# Nanobody loops against the HTH lysR-type domain

The target is an HTH lysR-type domain-containing protein from Bacilli.

Target sequence: MSLSKLEYFVSVAELSSFTQAAKRHYISQTAISQQIASLEKELSIKLFDRTVNPIKLTEAGAVFYKDVQAMLSQYQNAIKKRSISIKIKIAS

Starting nanobody: EVQLLESGGGLVQPGGSLRLSCAASGRDFSDYIMAWFRQAPGKERELVSEITVTGKTYYADSVKGRFTISRDNSKNTLYLQMNSLKPEDTAVYYCNAKMIEYRGSYDYWGQGTLVTVSS

Modelled complex:
């Protein structure tokens, strides 16, 4: 399970499109589709309903999206706090 | 359970500007991922721009640098500022609201507003 797979998942969920998410991340549609399929295999669940257009999260996918979004927010905040702390220490 | 009403469409010359608005009613607007889609005659509906609940934005390549999406959560309104308009921007523009909750995702659509860019 990599941070990149989770970021790809979040982008596909938010954009409702493998193609648009792939463009956001500068990779091919095939690559992002494979990363999401790998994630689904690791979790043993389906995250997306691919039978509808635009694609939608499954019920399990929506649960996972909410948790991953919160986790990524905390990760990004932790990185930001470290950078601010370094700048404050140098300036003081 | 949210209703969306687009406005601001019209006829404009190439190179001109328009500002589209989407007024939302119902539940708290700030919880929605908001987007603009467009559909030209005989073509598939396409995503133009999106803004997330945290303010992260996306733009289709065809509109980058010309269009700006924004939201005003205090007025429950989504905007699309369209500058440097081209004839290929002629389409019906639709407002979309998506909410992702633990039990599923929900999509809501407006009726659309027509933008015509005359050549």
């Amino acid at each position: 399970m990599s941070l990149s797979k989770l970021e790809y998942f979040v982008s596909v969920a938010e954009l409702s499109s493998f193609t648009q998410a792939a463009k956001r991340h500068y990779i091919s549609q095939t690559a992002i589709s494979q990363q999401i399929a790998s994630l689904e295999k690791e979790l043993s669940i389906k995250l997306f309903d691919r039978t509808v257009n635009p694609i939608k999260l499954t019920e399990a996918g929506a649960v996972f999206y909410k948790d991953v979004q919160a986790m990524l927010s905390q990760y990004q905040n932790a990185i930001k706090k470290r950078s601010i702390s370094i700048k404050i220490k140098i300036a003081s | 359970e949210v209703q969306l009403l687009e406005s601001g469409g019209g006829l404009v010359q190439p190179g001109g500007s328009l500002r589209l608005s989407c007024a939302a009613s119902g539940r708290d607007f700030s919880d929605y991922i908001m987007a603009w889609f467009r559909q030209a005659p005989g073509k598939e509906r396409e995503l133009v721009s999106e803004i997330t609940v945290t303010g992260k934005t996306y733009y289709a390549d065809s509109v980058k640098g010309r269009f700006t999406i924004s939201r005003d959560n205090s007025k429950n309104t989504l905007y699309l500022q369209m500058n440097s308009l081209k004839p290929e921007d002629t389409a019906v523009y639709y407002c979309n609201a998506k909410m992702i909750e633990y039990r599923g995702s929900y999509d809501y659509w407006g009726q659309g507003t027509l933008v015509t860019v005359s050549s």

Everything said here about structure and binding is inferred by computation; none of it has been observed in an experiment.

## The second and third loops

The first candidate carries one mutation, T52R, in CDR2, the second of the nanobody's three binding loops (residues are counted straight along the chain). It swaps a small polar side chain for a long, positively charged one. The starting design has no dependable predicted placement on the target, so T52 has no contacts to describe. In the T52R variant, predicted recognition of the target is poorer than in the starting design, which remains the current lead. R52 has no reliable placement either, so the contacts offer no reason.

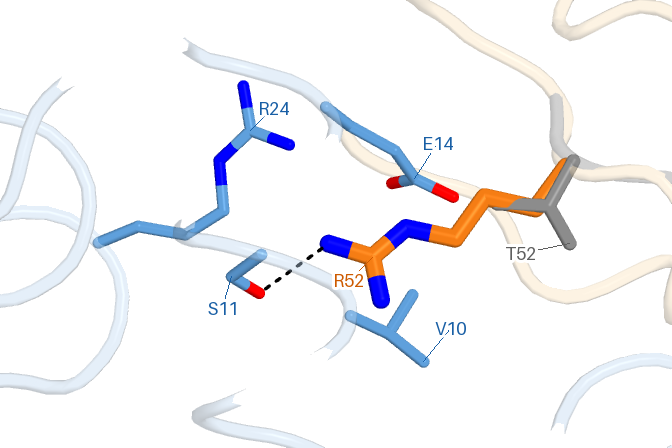
Close-up of T52R, the old binder laid onto the new pose, with the old side chain in gray, the new one in orange and the target's V10, S11, E14 and R24 in blue. Dashes in these pictures mark polar contacts in a single prediction; only those that persist from model to model count as bonds in the text.

The next candidate moves to CDR3, the third loop, with E101K. This reverses the charge at the position, from acidic to basic. What E101 touches in the current lead is again unknown. If you make E101K in this binder, predicted binding to the target goes down, and the lead is unchanged. K101 has no trustworthy contacts, so whether the charge reversal itself is to blame stays open.

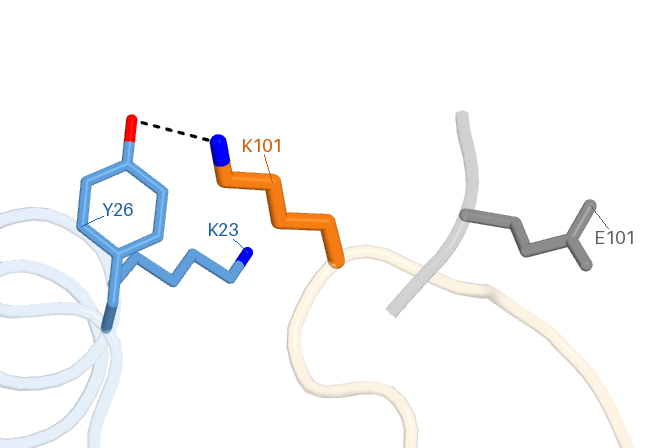
Close-up of E101K, the old binder laid onto the new pose, with the target's K23 and Y26 drawn.

Two mutations come together in the following candidate: Y58W in CDR2, which trades one aromatic ring for a larger one, and R103Y in CDR3, which replaces a positive charge with an aromatic ring. Neither original residue has a settled partner. With Y58W and R103Y in place, the binder is expected to hold the target more loosely, and the lead stands. The new residues have no clear partners, and the pair can't be separated.

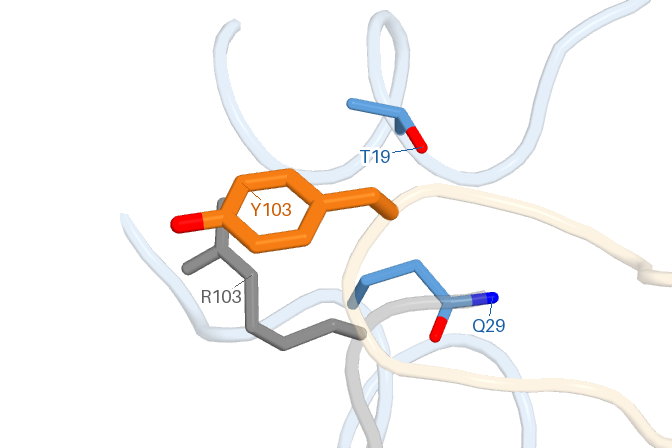
Close-up of R103Y, the old binder laid onto the new pose, with the target's T19 and Q29 drawn.

Another pair follows: T57A in CDR2, which removes a hydroxyl group, and I100V in CDR3, which trims a greasy side chain slightly. The lead still gives no reliable contacts for either position. What T57A and I100V together do to predicted binding is weaken it, so neither is kept. With no firm placement before or after, the cause can't be assigned to either one.

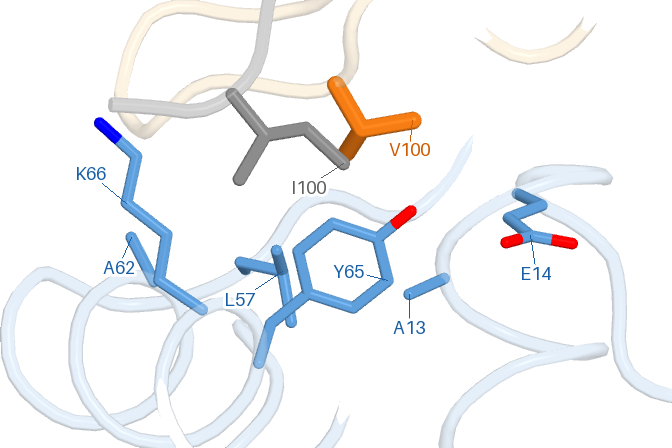
Close-up of I100V, with the target's A13, E14, L57, A62, Y65 and K66 drawn.

The next candidate has a single mutation, T54R, in CDR2. A short, neutral side chain gives way to a long, positively charged one. T54 has no established contacts in the current lead. In the T54R variant, predicted recognition of the target improves on the lead, and this design becomes the new one. R54 now forms a salt bridge with the target's E7, hydrogen-bonds to Q69 and Q76, and lies against L72, S73 and Q76, all on helices. The likely reason is that arginine brings both the charge to pair with E7 and the length to reach its neighbors.

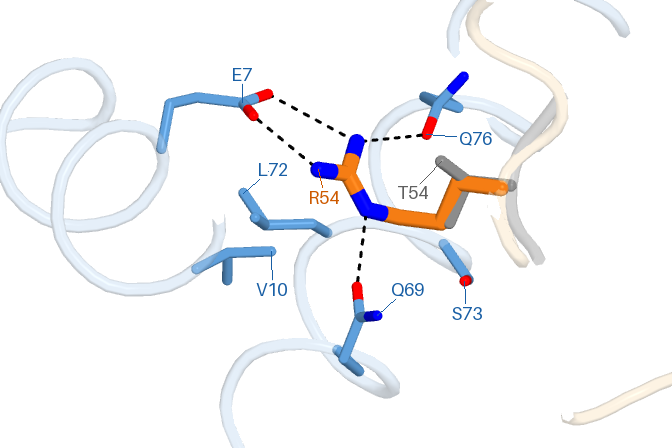
Close-up of T54R, the old binder laid onto the new pose, with the target's E7, V10, Q69, L72, S73 and Q76 drawn.

## The far end of the third loop

R103G takes a large, charged side chain off CDR3. In the current lead, the binder's R103 only grazes the target's K56, which lies in a loop. If you make R103G in this binder, predicted binding to the target goes up, and the mutation is carried forward. The backbone of G103 now hydrogen-bonds to the target's K56, while R54 loses its contact with S73. A plausible reason is that removing arginine relieves the repulsion between two positive charges.

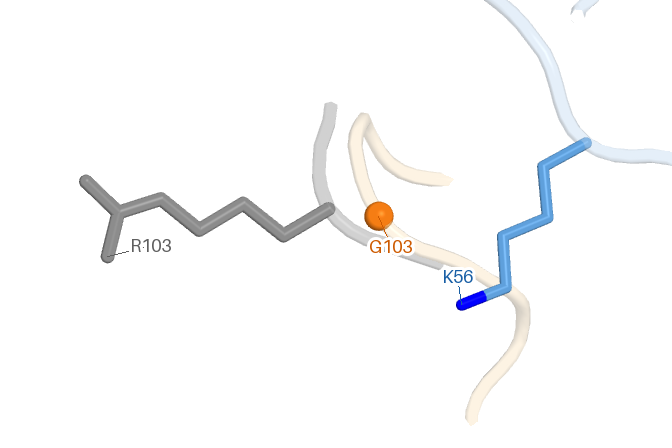
Close-up of R103G, with the target's K56 drawn.

The next candidate combines I100T and Y102P, both in CDR3. I100 rests against the target's E14 and Y65, and Y102 covers T58 and E59. Threonine is more polar than isoleucine, and proline lacks tyrosine's aromatic ring. With both mutations, the binder is predicted to hold the target far more loosely, and the lead is kept. Neither new residue has a dependable placement. The loss of greasy and aromatic surface probably contributes, though the two changes can't be told apart.

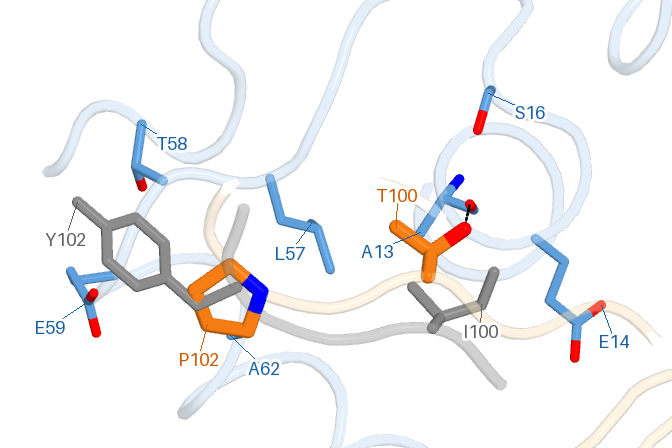
Close-up of I100T and Y102P, with the target's A13, E14, S16, L57, T58, E59 and A62 drawn.

## Loops two and three in combination

R54I and I100V are now tried together. In this lead, R54 hydrogen-bonds to the target's Q69 and Q76 and lies along L72 and Q76; I100 sits against E14 and Y65. What the pair does to predicted binding is weaken it, and the lead does not change. I54 keeps only greasy contact, with L72 and S73, while V100 touches A13 as well as E14 and Y65. The binder's E50 also comes near the target's E14, where two negative charges should repel. Losing arginine's polar contacts may be the main cost, but this pair alone doesn't prove it.

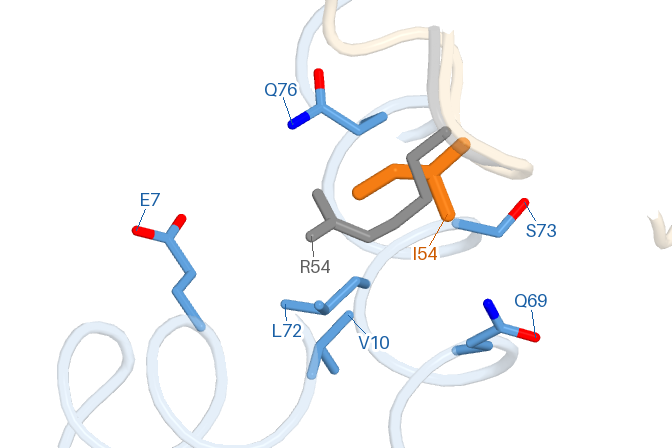
Close-up of R54I, with the target's E7, V10, Q69, L72, S73 and Q76 drawn.

I100V returns in the next candidate, this time with S105N, also in CDR3. I100 has the same two partners, E14 and Y65, and S105 makes no lasting contact with the target. In the I100V and S105N variant, predicted recognition of the target is better than in the lead, and both mutations are kept. V100 now reaches A13 as well as E14 and Y65. The side chain of N105 hydrogen-bonds to the backbone of A13 and E14, and also to S16. Asparagine's longer polar side chain probably helps, although valine's share is not isolated.

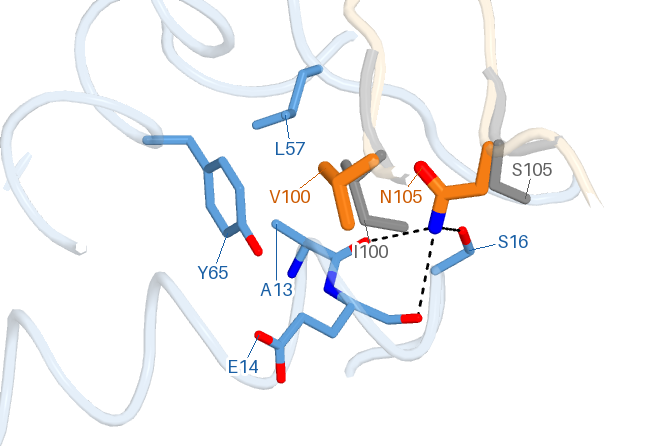
Close-up of I100V and S105N, with the target's A13, E14, S16, L57 and Y65 drawn.

Three mutations now arrive at once: R54I and Y58E in CDR2, and N105S in CDR3. R54 has its salt bridge with E7, its hydrogen bonds to Q69 and Q76, and its contacts with L72, S73 and Q76. Y58 lies against the target's R24, and N105 holds the backbone of A13 and E14 along with S16. If you make all three changes, predicted binding to the target goes down sharply, and none is kept. No reliable placement survives. The combined loss of polar contacts from R54 and N105 is a reasonable suspect, but the shares are unknown.

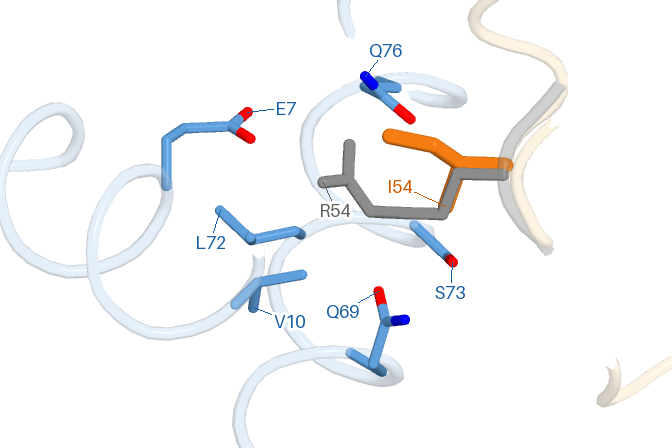
Close-up of R54I, the variant laid onto the earlier design's pose, with the target's E7, V10, Q69, L72, S73 and Q76 drawn.

The next triple is Y58W in CDR2 with V100A and Y102H in CDR3. Y58 sits on R24, V100 touches A13, E14 and Y65, and Y102 covers T58 and E59, all of them target residues. With these three mutations, the binder is modelled as holding the target much more loosely, so the lead stays. None of the new side chains has a dependable position. Alanine offers less greasy surface than valine, which may matter, but the result belongs to the whole set.

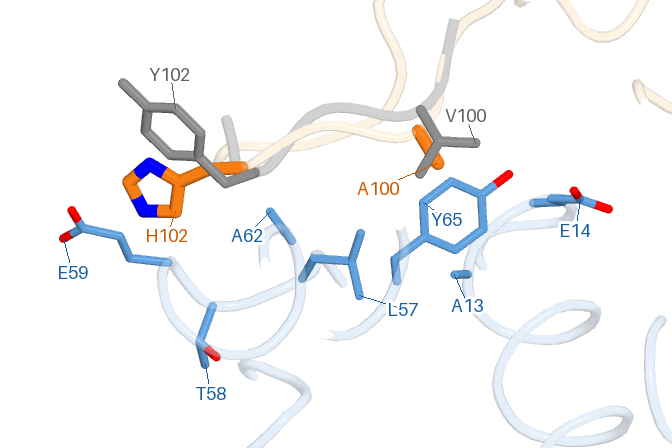
Close-up of V100A and Y102H, with the target's A13, E14, L57, T58, E59, A62 and Y65 drawn.

## The first loop and its neighbors

This candidate brings in CDR1, the first loop, with I33A, alongside R54Q in CDR2 and G104N in CDR3. I33 rests on the target's E14, R54 keeps its contacts around E7 and Q69, and G104 just meets the target's K56. What the trio does to predicted binding is weaken it severely, and the lead is retained. All three positions lose their reliable placement. Glutamine can't supply the charge that pairs with E7, which may be part of the cause, but the trio doesn't isolate it.

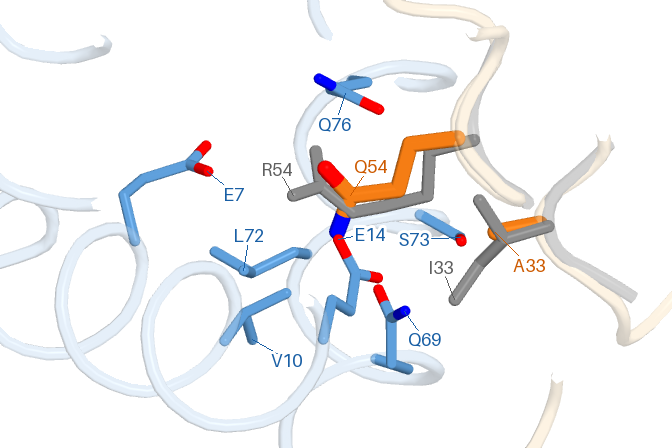
Close-up of R54Q and I33A, the variant laid onto the earlier design's pose, with the target's E7, V10, E14, Q69, L72, S73 and Q76 drawn.

V53R in CDR2 is paired with E101Q in CDR3. The first adds a positive charge and the second removes a negative one. Both original residues sit at the margin: V53 skims the target's Q69, and E101 skims L57. In the V53R and E101Q variant, predicted recognition of the target improves on the lead, and both go forward. R53 now lightly meets Y65 as well as Q69, and Q101 lightly meets A62 as well as L57. These contacts are too slight to explain the gain with confidence.

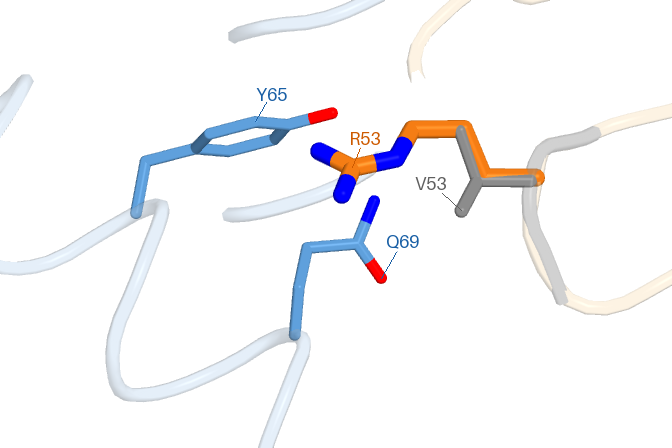
Close-up of V53R, with the target's Y65 and Q69 drawn.

I33K is tested alone in CDR1. The isoleucine it replaces lies against the target's E14, and lysine is longer and positively charged. If you make I33K in this binder, predicted binding to the target falls steeply, and the lead holds. The new residue has no reliable placement. Opposite charges attract, so lysine might have been expected to suit E14. Perhaps a charged chain fits this packed spot poorly, but the contacts don't settle it.

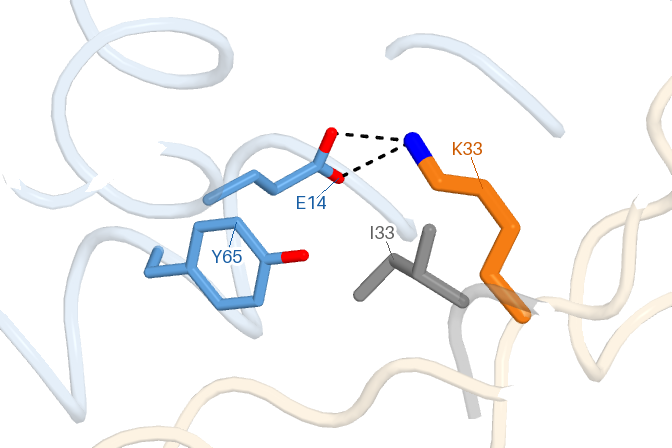
Close-up of I33K, with the target's E14 and Y65 drawn.

## Position 54 in the second loop

R54I comes back with V100I. In the current lead, R54 pairs with E7, hydrogen-bonds to Q69, touches L72 and S73, and has a backbone hydrogen bond to Q76. V100 meets A13, E14 and Y65. With both mutations, the binder is predicted to hold the target far more loosely, and neither is kept. I54 retains only S73, and I100 no longer meets A13. G103 loses its backbone hydrogen bond to the target's K56, and the binder's E50 again sits near E14, like charge facing like. The missing arginine contacts are a likely factor, with the share of V100I unresolved.

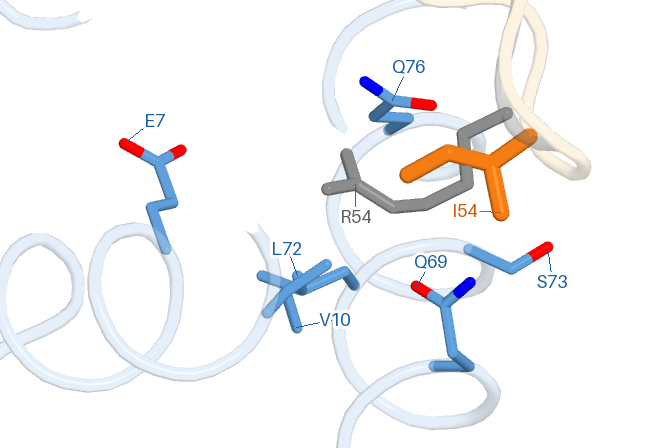
Close-up of R54I, made alongside V100I, with the target's E7, V10, Q69, L72, S73 and Q76 drawn.

R54I is then made on its own, with the same R54 contacts at stake: E7, Q69, L72, S73 and Q76. What R54I does to predicted binding is weaken it, and the lead remains. I54 touches only S73. Isoleucine has greasy bulk but no charge for E7 and no polar group for Q69, which probably accounts for the loss.

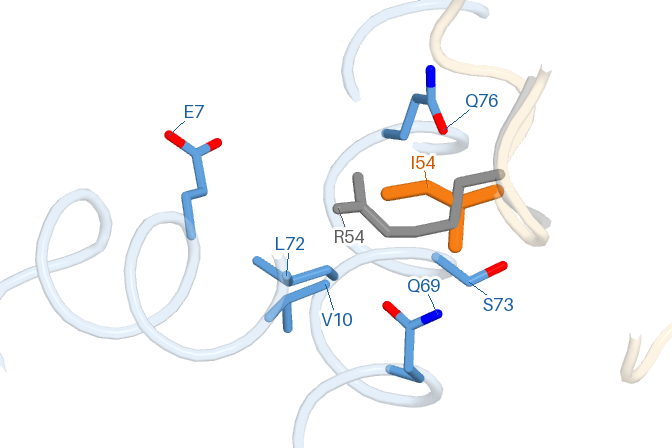
Close-up of R54I as a single mutation, with the target's E7, V10, Q69, L72, S73 and Q76 drawn.

R54T puts the starting residue back at this position, against the same set of arginine contacts. In the R54T variant, predicted recognition of the target is far poorer than in the lead, which stays in place. T54 merely grazes Q69, S73 and Q76. Threonine is polar, but it is short and uncharged, so it likely can't replace what arginine does here.

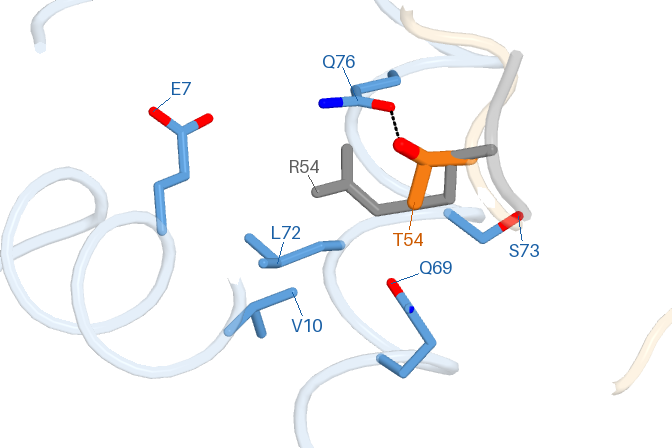
Close-up of R54T, with the target's E7, V10, Q69, L72, S73 and Q76 drawn.

## The outer positions of the loops

Three mutations are combined next: D28G and I33V in CDR1, and Y106K in CDR3. D28 and Y106 have no lasting contact with the target, while I33 rests against E14. If you make all three, predicted binding to the target goes up, and the set becomes the current lead. V33 still rests against E14, and G28 and K106 remain without steady contacts. The listed contacts therefore don't explain the gain, and no single mutation can claim it.

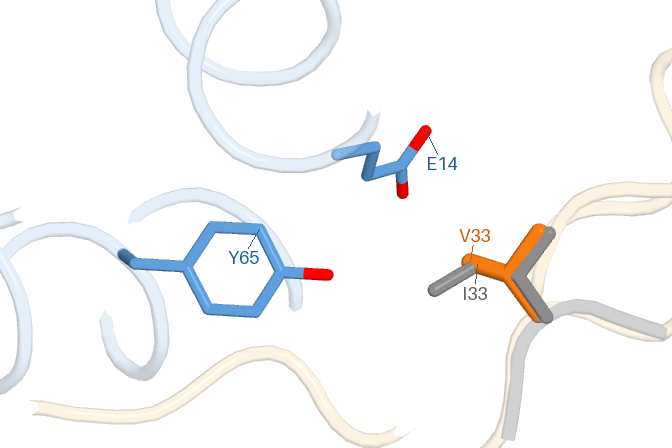
Close-up of I33V, with the target's E14 and Y65 drawn.

T57A appears once more, now alone. T57 in CDR2 has no steady contact with the target. With T57A, the binder is expected to hold the target about as well as the current lead does, so the lead is not replaced. A57 has no steady contact either, but the neighboring K56 of the binder loses its salt bridge with the target's E7. That bridge may add little while R54 also serves E7.

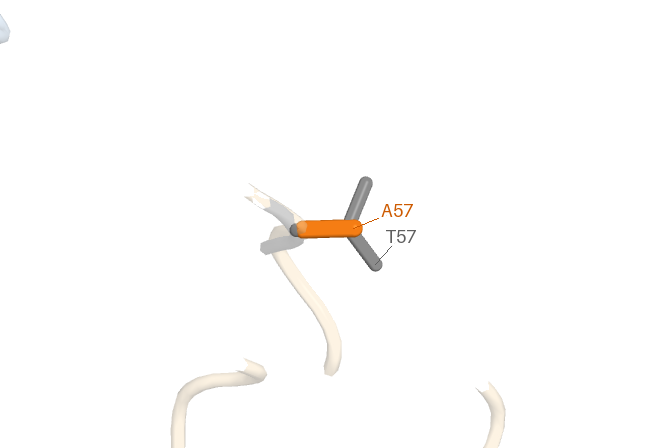
Close-up of T57A, with no target residue close enough to be drawn.

## The resulting design

The overall best is the lead that carries D28G, I33V and Y106K on top of the earlier kept mutations T54R, R103G, I100V, S105N, V53R and E101Q. It is predicted to bind far better than the starting nanobody, and its modelled interface is confident.

Final sequence: EVQLLESGGGLVQPGGSLRLSCAASGRGFSDYVMAWFRQAPGKERELVSEITRRGKTYYADSVKGRFTISRDNSKNTLYLQMNSLKPEDTAVYYCNAKMVQYGGNKDYWGQGTLVTVSS

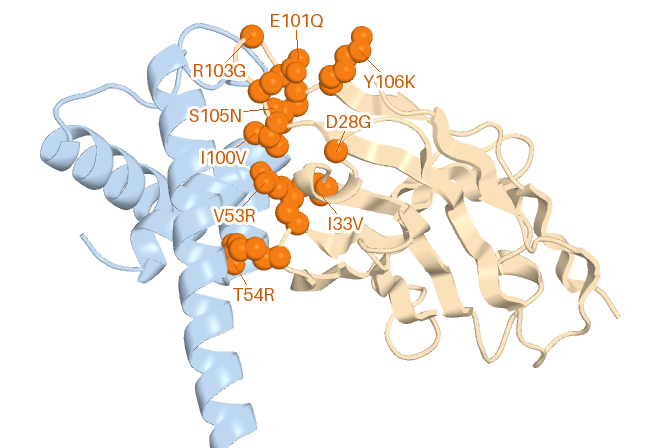
The whole final complex, with the target in pale blue, the binder in pale orange and the side chains that differ from the start as orange spheres.

## What this target wants from a binder

The predictions favor, above all, a long, positively charged side chain at position 54. Arginine there serves the target's E7, Q69, L72, S73 and Q76 together. Isoleucine and threonine each cost predicted binding when tested alone, so neither greasy bulk nor a short polar group is enough.

In CDR3, position 100 favors a mid-sized greasy side chain against A13, E14 and Y65. Valine sits in the best design; threonine and alanine appear only in much weaker combinations. Tyrosine at 102, over T58 and E59, is worth keeping, though its replacements always came with changes at 100. Asparagine at 105 suits the exposed backbone of A13 and E14, with the caution that it arrived alongside I100V. Glycine at 103 is favored over arginine, which would face the target's own K56.

In CDR1, position 33 favors a compact greasy residue beside E14 and should not become lysine. Tyrosine at 58 rests on R24, and no replacement tried there has helped, though none was tested alone. E50 pairs with R24, and the side chain of K98 hydrogen-bonds to the backbone of E14. Neither was varied, so keeping them is a sensible default rather than a tested rule. Arginine at 53 rests against Q69, but its benefit is not separated from that of E101Q.

Charge deserves a check at every step: the predictions favor positive groups near E7 and negative ones near R24, and caution when the binder's E50 drifts toward E14. Even so, I33K shows that a matching charge does not rescue a poor fit.